# Notebook: a nanobody against a cysteine-rich VLP domain protein from Bacillales

## The target and its site

The target is a cysteine-rich VLP domain-containing protein from Bacillales; the sequence shown may be one domain of a longer protein. The binder is a nanobody, and residues in both chains are numbered sequentially from the first one shown, not by an antibody scheme. Every structure here is computed, and every outcome is a predicted change in binding that nobody has measured.

Target sequence: MSSKSQCKGCRDEYRVTDEQIDRILAAPMFQTDISVPNDVYERRLAECSGCPKFQYGTTCSICGCFVRIAAKYKDRACPKPGDSRWAKYA

Starting nanobody: DVQLVESGGGLVQAGGSLRLSCAASGFTSDFTLLYWGRQAPGKGREWVSGILQGESIIAYASSVKGRFTISRDNAKNTLYLQMNNLKPEDTALYYCVKEPDPDDEPDENYEGDYYWGQGTQVTVSS

This is the structural model for those sequences.
């Protein structure tokens, strides 16, 4: 049985929603030169969607990252050992 | 009831350093976006640096890259901005900004889909 005060731990188990990811990607931070062009982003997402390490429609099991966010970041590469699906964007 | 309290501002000579702090009320998830903005007199708001801790992503505006360092102390629920090699053009009101967590309710600090602190003044003399 829980109450409002007993929900302090809810955030530790909180799963990030698509709505929250949408807000993060719209933030000024991702409107800078850290983001890849949209065509690169869509190609990275397509690679992840067909990957057996892509779980729950959101997460890469190798790095524990949210794919929709990680794929946007130019200084990120697919972490799959020996079979990286996409490289850091130059 | 989202409270963001900035501190650490002041008057400093060009070339100097300051460390700003932003204490956030309650728990803030690693996947909640936090950032610093600034507003110089007579100018619009400028994004300075942001951090998304849970994805290990940090970004800086080009005007401050290499001079400013953003960090977050999750135990203290505090956002930091270390500012080195300060220039007169860095003079501004510096404020921290927080993305809403699911449990947050809009309040007087909520504007444009974000929560805003009151700001701390940084003045860099030439």
């Amino acid at each position: 049985m829980s109450s409002k005060s007993q929900c302090k731990g809810c955030r530790d188990e909180y799963r990030v929603t698509d709505e929250q990811i949408d807000r993060i990607l719209a933030a000024p931070m991702f409107q800078t030169d850290i983001s890849v062009p949209n065509d690169v982003y869509e190609r990275r997402l397509a690679e992840c969607s067909g990957c057996p390490k892509f779980q729950y429609g959101t997460t890469c099991s190798i790095c524990g990252c949210f794919v929709r966010i990680a794929a946007k970041y130019k200084d990120r590469a697919c972490p799959k050992p020996g079979d990286s699906r996409w490289a850091k964007y130059a | 009831d989202v409270q963001l309290v900035e501190s650490g501002g002041g008057l400093v000579q060009a070339g100097g350093s300051l460390r700003l702090s932003c204490a956030a009320s309650g728990f803030t998830s690693d996947f909640t976006l936090l950032y610093w903005g600034r507003q110089a007199p007579g100018k619009g708001r400028e994004w300075v640096s942001g951090i998304l801790q849970g994805e290990s992503i940090i970004a800086y505006a080009s005007s401050v890259k290499g001079r400013f360092t953003i960090s977050r102390d999750n135990a203290k629920n505090t956002l930091y901005l270390q500012m080195n090699n300060l220039k007169p053009e860095d003079t501004a009101l510096y404020y921290c900004v927080k993305e809403p967590d699911p449990d947050d309710e809009p309040d007087e600090n909520y504007e444009g889909d974000y929560y805003w602190g009151q700001g701390t003044q940084v003045t860099v003399s030439s």

The site mixes greasy and charged surface. Helical residues Ile24, Pro28, Met29 and Ile69 offer hydrophobic packing, and nearby loops add Val16, Ile34, Cys65, Phe66 and Tyr73. Arg23 and Arg76 bring positive charge. In the starting model, CDR1 and CDR2 of the nanobody cover most of the greasy surface, the framework residue Trp47 rests on Pro28, Met29 and Thr32, and CDR3 reaches toward Tyr14 and Arg23. Each candidate below is the parent, meaning the best design so far, with one or two edits.

## The tip of CDR1

The first edit is F31Y. In the starting design, the binder's Phe31 sits in CDR1 and packs against target residues Val16 and Phe66. The candidate ranks better and becomes the parent. Tyr31 now hydrogen-bonds to Lys8 and packs across Lys8, Val16, Ile24, Phe66 and Ile69, although the binder's Glu99 loses its salt bridge with Arg23. A likely reason is that tyrosine keeps the aromatic ring and adds a polar hydroxyl, which suits a patch where a lysine borders greasy residues.

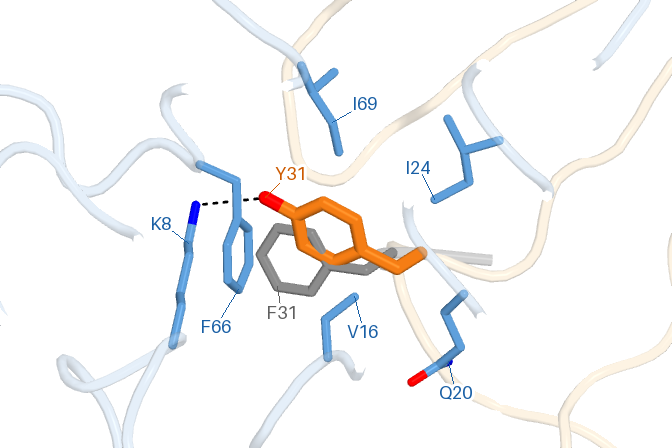
F31Y in close-up, with the old side chain in gray, the new one in orange, and target residues Lys8, Val16, Gln20, Ile24, Phe66 and Ile69 in blue. The close-ups each come from a single predicted structure, whose polar contacts are dashed; a bond that most other predictions lack is treated as absent in the text.

Next door is D30S. The binder's Asp30 has no lasting contact with the target in the parent. The edit is predicted to be harmless, scoring about level, and the parent stays. Ser30 makes no lasting contact either, while Pro100 in CDR3 picks up packing on Arg23. A side chain that touches nothing probably has little to lose when it changes.

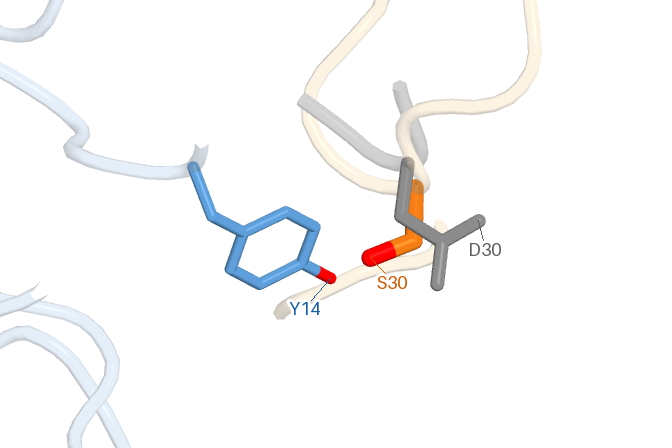
D30S in close-up, with target residue Tyr14 drawn.

## The CDR2 face

I57K moves to CDR2, where the binder's Ile57 packs on Met29, Phe30 and Tyr73. This is a large predicted loss, so the parent is kept. The model does not settle on a trustworthy placement for the candidate, and no new contacts can be read from it. The likely problem is a charged lysine where a greasy side chain had been resting on largely hydrophobic neighbors.

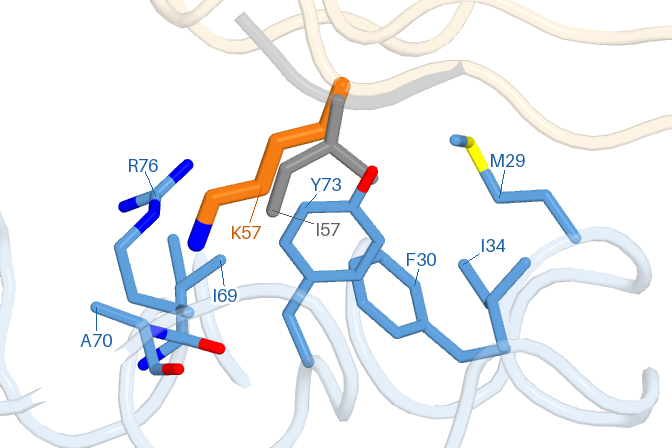
I57K laid onto the earlier design's pose, with target residues Met29, Phe30, Ile34, Ile69, Ala70, Tyr73 and Arg76 drawn.

E55V tests another CDR2 residue. In the parent, Glu55 packs on Cys65 and Ile69, its side chain hydrogen-bonds to the backbone of Phe66 and forms a salt bridge with Arg76, and its own backbone also hydrogen-bonds to Arg76. The candidate scores far below the parent and is dropped. Val55 keeps the packing on Cys65 and the backbone bond to Arg76, but the side chain's polar contacts are gone. Elsewhere, Tyr31 comes off Ile69 and Leu52 off Met29, while Glu99 gains packing on Ile24. Valine has neither charge nor a hydrogen-bonding group to replace what glutamate offered.

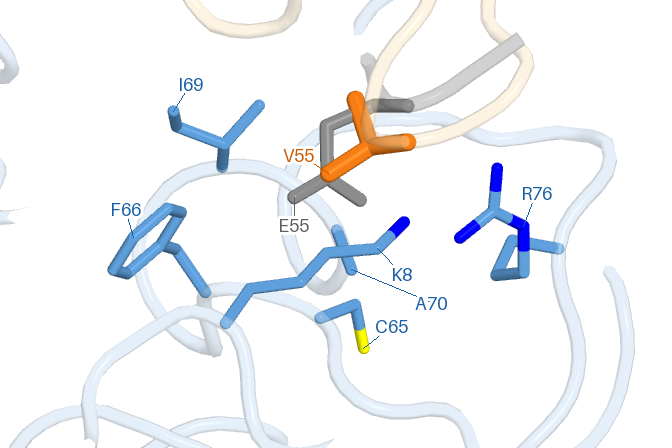
E55V in close-up, with target residues Lys8, Cys65, Phe66, Ile69, Ala70 and Arg76 drawn.

## CDR1 and CDR3 together

This candidate carries Y31N and P100A. Tyr31 is the CDR1 residue that hydrogen-bonds to Lys8 and packs on Lys8, Val16, Ile24, Phe66 and Ile69; Pro100, in CDR3, only grazes Arg23. Together the edits rank far worse, and the parent is unchanged. Asn31 is left with faint contact to Lys8, Val16, Gln20, Ile24 and Phe66. Ala100 gains a backbone hydrogen bond to Arg23, and Glu99 packs there too, but Leu52 loses Ile24, Met29 and Phe30. Asparagine lacks the aromatic ring, a plausible cause, though the pair cannot show which edit does the harm.

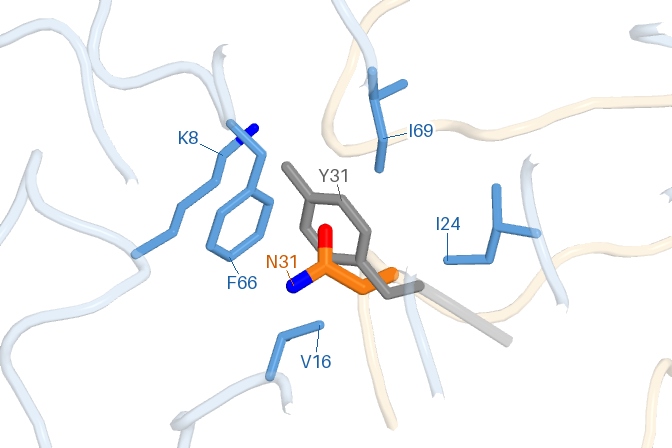
Y31N in close-up, with target residues Lys8, Val16, Ile24, Phe66 and Ile69 drawn.

## Back along CDR2

E55P returns to the glutamate that packs on Cys65 and Ile69, bonds to Phe66's backbone and pairs with Arg76. It is predicted to be harmful, and the parent stands. Pro55 retains only the backbone hydrogen bond to Arg76, and Leu52 again comes away from Met29. As with valine, the new side chain can supply neither the charge nor the hydrogen bond.

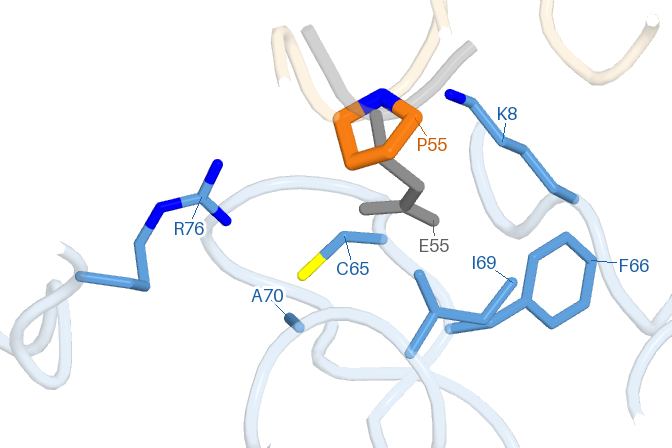
E55P in close-up, with target residues Lys8, Cys65, Phe66, Ile69, Ala70 and Arg76 drawn.

L52V and A59Y come as a pair. The binder's Leu52 packs on Ile24, Met29, Phe30 and Ile69, and its Ala59 on Met29 and Ile34. The outcome is a large predicted loss; the parent remains. Val52 keeps all its partners except Ile69, and Tyr59 adds Thr32 to those of Ala59. Tyr35 gains packing on Met29 and a side-chain hydrogen bond to its backbone, and Ile57 reaches Ile69. Against that, Trp47 loses Met29 and Thr32, and Tyr31 loses Ile69. These mixed changes do not explain so large a drop, nor do they say which edit matters more.

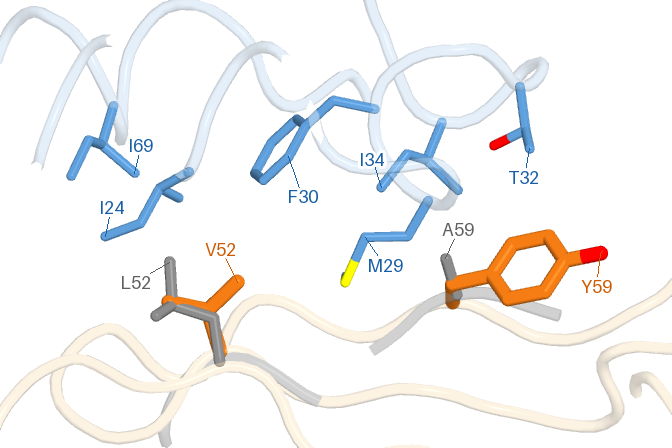
L52V and A59Y in close-up, with target residues Ile24, Met29, Phe30, Thr32, Ile34 and Ile69 drawn.

E55L puts a larger greasy side chain in place of the same glutamate, with its packing on Cys65 and Ile69 and its polar ties to Phe66 and Arg76. The candidate ranks worse than the parent, which is retained. Leu55 preserves the packing and the backbone bond to Arg76, and Glu99 even gains a salt bridge and packing with Arg23. The side chain's own polar contacts disappear, however, Leu52 leaves Met29 and Phe30, and Tyr31 leaves Ile69. Greasy contact alone does not seem to stand in for glutamate here.

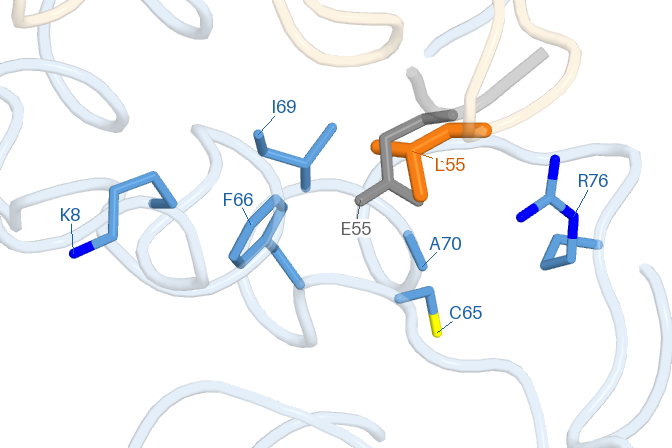
E55L in close-up, with target residues Lys8, Cys65, Phe66, Ile69, Ala70 and Arg76 drawn.

E55T offers that position a small polar side chain in exchange for the glutamate that holds Cys65, Ile69, Phe66 and Arg76. Again there is a predicted loss, and the parent is not replaced. Thr55 makes no lasting contact with the target, so even the backbone bond to Arg76 is missing. Threonine can hydrogen-bond, but it is shorter than glutamate and uncharged, which may be why it fails to fill the role.

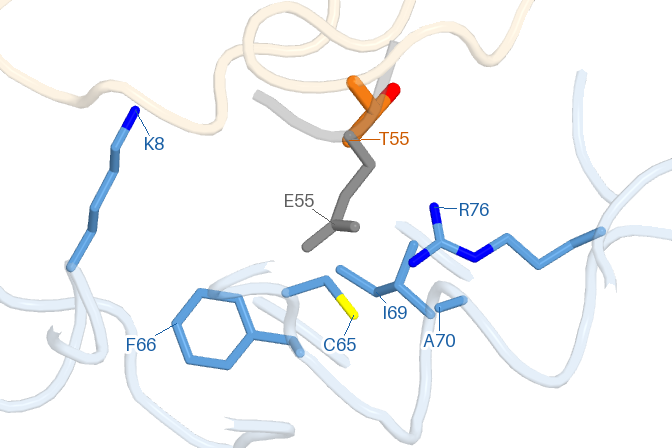
E55T in close-up, with target residues Lys8, Cys65, Phe66, Ile69, Ala70 and Arg76 drawn.

L52N changes Leu52 by itself, the residue packed on Ile24, Met29, Phe30 and Ile69. It scores far below the parent and goes no further. The predicted pose is too uncertain to give contacts. A polar amide facing this greasy cluster is the probable fault.

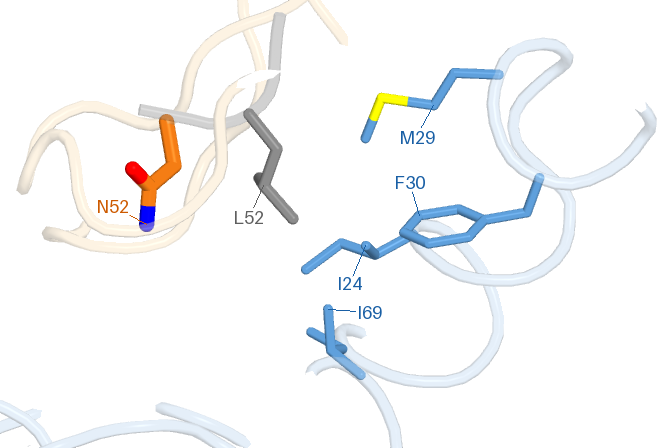
L52N in close-up, with target residues Ile24, Met29, Phe30 and Ile69 drawn.

The next candidate combines G54D with A59Y. Gly54 gives a backbone hydrogen bond to the target's Lys8, while Ala59 packs on Met29 and Ile34. The pair is predicted to be strongly harmful, and the parent holds. With no dependable pose, there are no contacts to explain the result, and the two edits cannot be separated.

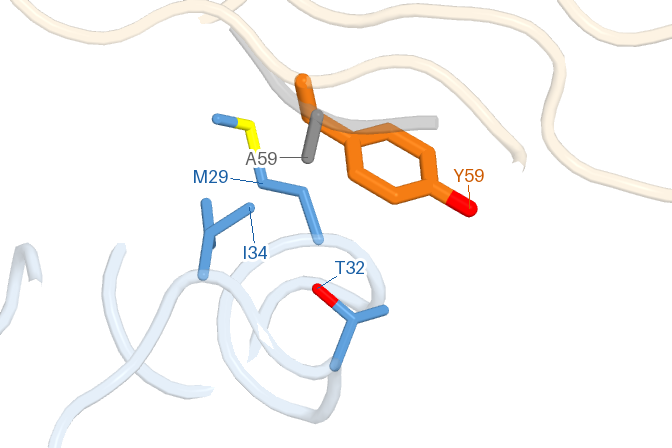
A59Y in close-up, with target residues Met29, Thr32 and Ile34 drawn.

I51Y and A59V are tried together. In the parent, Ile51 has only slight contact with Met29, and Ala59 packs on Met29 and Ile34. This candidate scores above the parent and takes its place. Val59 keeps both partners and adds Tyr73, whereas Tyr51 has no lasting contact of its own. Tyr35 now packs on Pro28 and Met29, and Phe27 on Tyr14. There are costs: Leu52 gives up Met29 and Phe30, and Glu55 its salt bridge with Arg76. Valine's slightly larger greasy side chain may help at position 59, but the gain belongs to the pair.

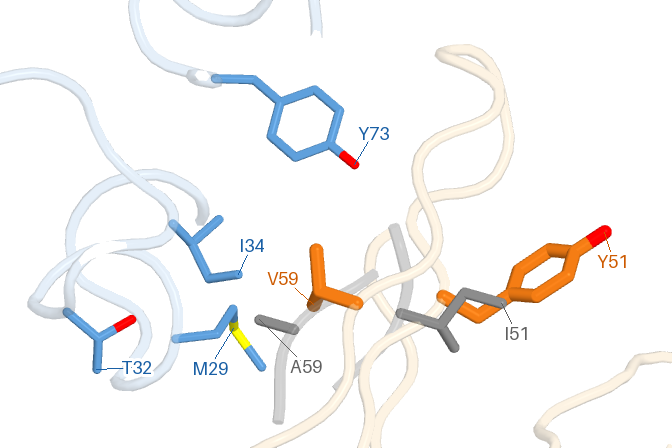
A59V and I51Y in close-up, with target residues Met29, Thr32, Ile34 and Tyr73 drawn.

## The CDR1 core and its neighbors

L33T and G54D are introduced together. The binder's Leu33, in CDR1, packs on Ile24 and Met29, and Gly54 still makes its backbone hydrogen bond to Lys8. The result is a predicted loss, and a large one; the parent is kept. The pose cannot be trusted, so the contacts give no account of it. Threonine is smaller and more polar than leucine, which may contribute, but G54D is there as well.

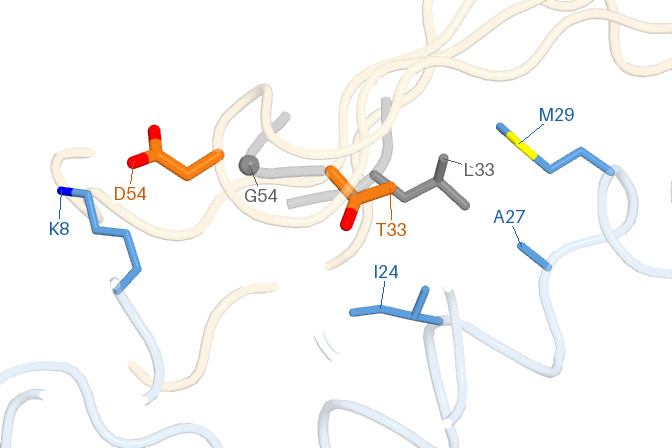
L33T and G54D in close-up, with target residues Lys8, Ile24, Ala27 and Met29 drawn.

L33G tests the same leucine, packed on Ile24 and Met29, without a companion edit. The candidate ranks far worse, leaving the parent in place. Gly33 touches nothing lastingly, and the whole pose shifts. Gln53 gains a side-chain hydrogen bond to the backbone of Gly64 and packing on Cys65, and Leu52 regains Phe30. Phe27 loses Tyr14, however, and Tyr31 loses Val16 and its backbone bond to Gln20. Glycine has no side chain to fill the space leucine held, a likely cause of the shift.

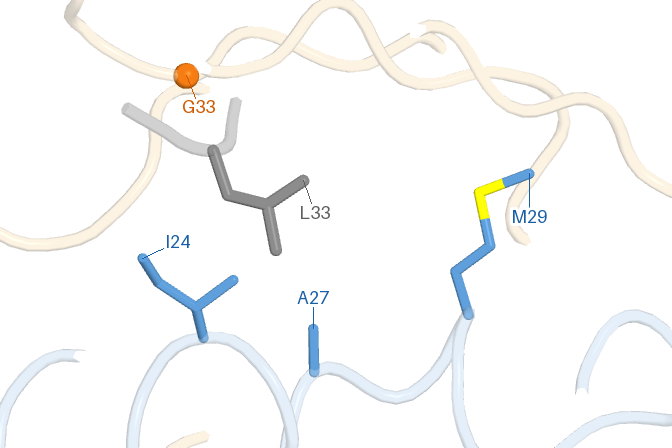
L33G in close-up, with target residues Ile24, Ala27 and Met29 drawn.

Y31H is paired with Y114Q. In the current parent, Tyr31 packs on Lys8, Val16, Ile24 and Phe66 and makes a backbone hydrogen bond to Gln20. Tyr114, in CDR3, packs on Arg23 and hydrogen-bonds through its side chain to that residue's backbone. Together the edits bring a large predicted loss, and the parent does not change. No reliable pose emerges. Both edits remove a tyrosine from the interface, but their shares of the harm are unknown.

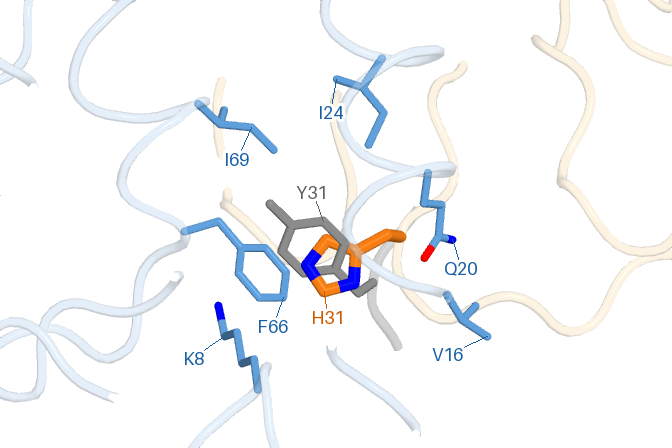
Y31H in close-up, with target residues Lys8, Val16, Gln20, Ile24, Phe66 and Ile69 drawn.

F27W alters the binder's Phe27, at the start of CDR1, which packs on Tyr14. The candidate scores about the same as the parent, which stays. Trp27 has no lasting contact, but neighboring Thr28 forms a hydrogen bond to Tyr14. That new bond may offset the lost packing.

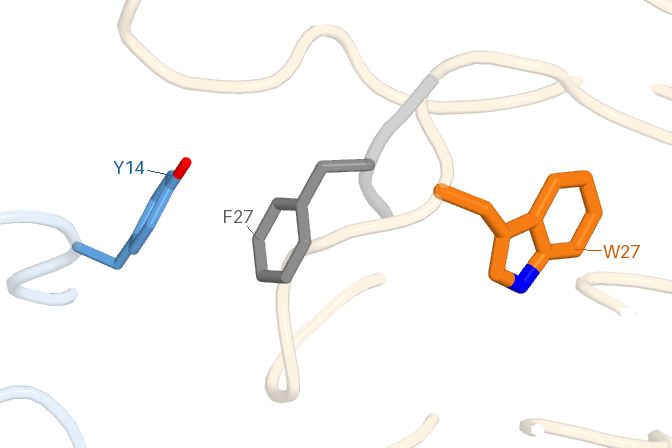
F27W in close-up, with target residue Tyr14 drawn.

## The design that stands

The overall best is the parent carrying F31Y, I51Y and A59V. It ranks far better than the starting design, and its predicted interface is moderately confident.

Final nanobody: DVQLVESGGGLVQAGGSLRLSCAASGFTSDYTLLYWGRQAPGKGREWVSGYLQGESIIVYASSVKGRFTISRDNAKNTLYLQMNNLKPEDTALYYCVKEPDPDDEPDENYEGDYYWGQGTQVTVSS

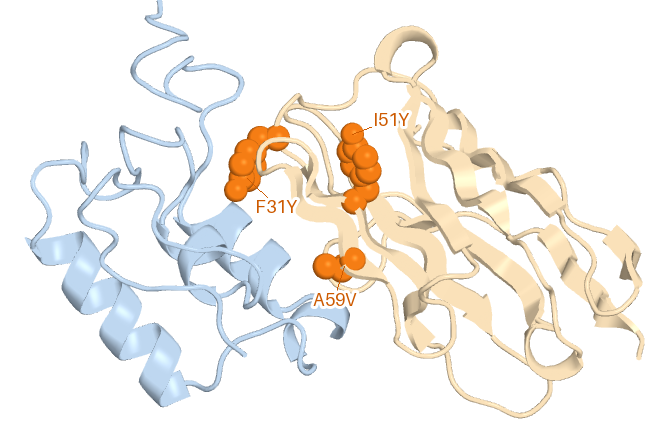
The whole final complex, with the target in pale blue, the binder in pale orange, and the side chains that differ from the start as orange spheres.

## What this target wants from a binder

The predictions favor a greasy CDR1 and CDR2 surface with a few well-placed polar groups. At position 31, tyrosine is preferred to phenylalanine in a direct comparison; asparagine and histidine appear only in losing pairs, so the case against them is less certain. Position 33 needs a side chain that fills space against Ile24 and Met29, as the glycine edit shows by itself. Leucine suits position 52, where asparagine alone is harmful, and isoleucine suits position 57, where lysine is.

Position 55 favors glutamate over valine, leucine, proline and threonine. Its side-chain hydrogen bond to the backbone of Phe66 is present in the final model and missing from all those replacements. The salt bridge with Arg76 is absent from the final model, so it looks less essential.

Some lessons remain tentative. Valine at position 59 belongs to a winning pair and tyrosine to losing ones, which hints at a modest greasy side chain there. Aspartate at position 54 is best avoided, though it was never tested alone. Tyr114 is worth keeping against Arg23 for the same cautious reason. Positions 27 and 30 tolerate the changes tried, so they look like freer places to vary. Above all, the predictions advise against putting charge or small polar groups where the binder meets Ile24, Met29 and Phe30.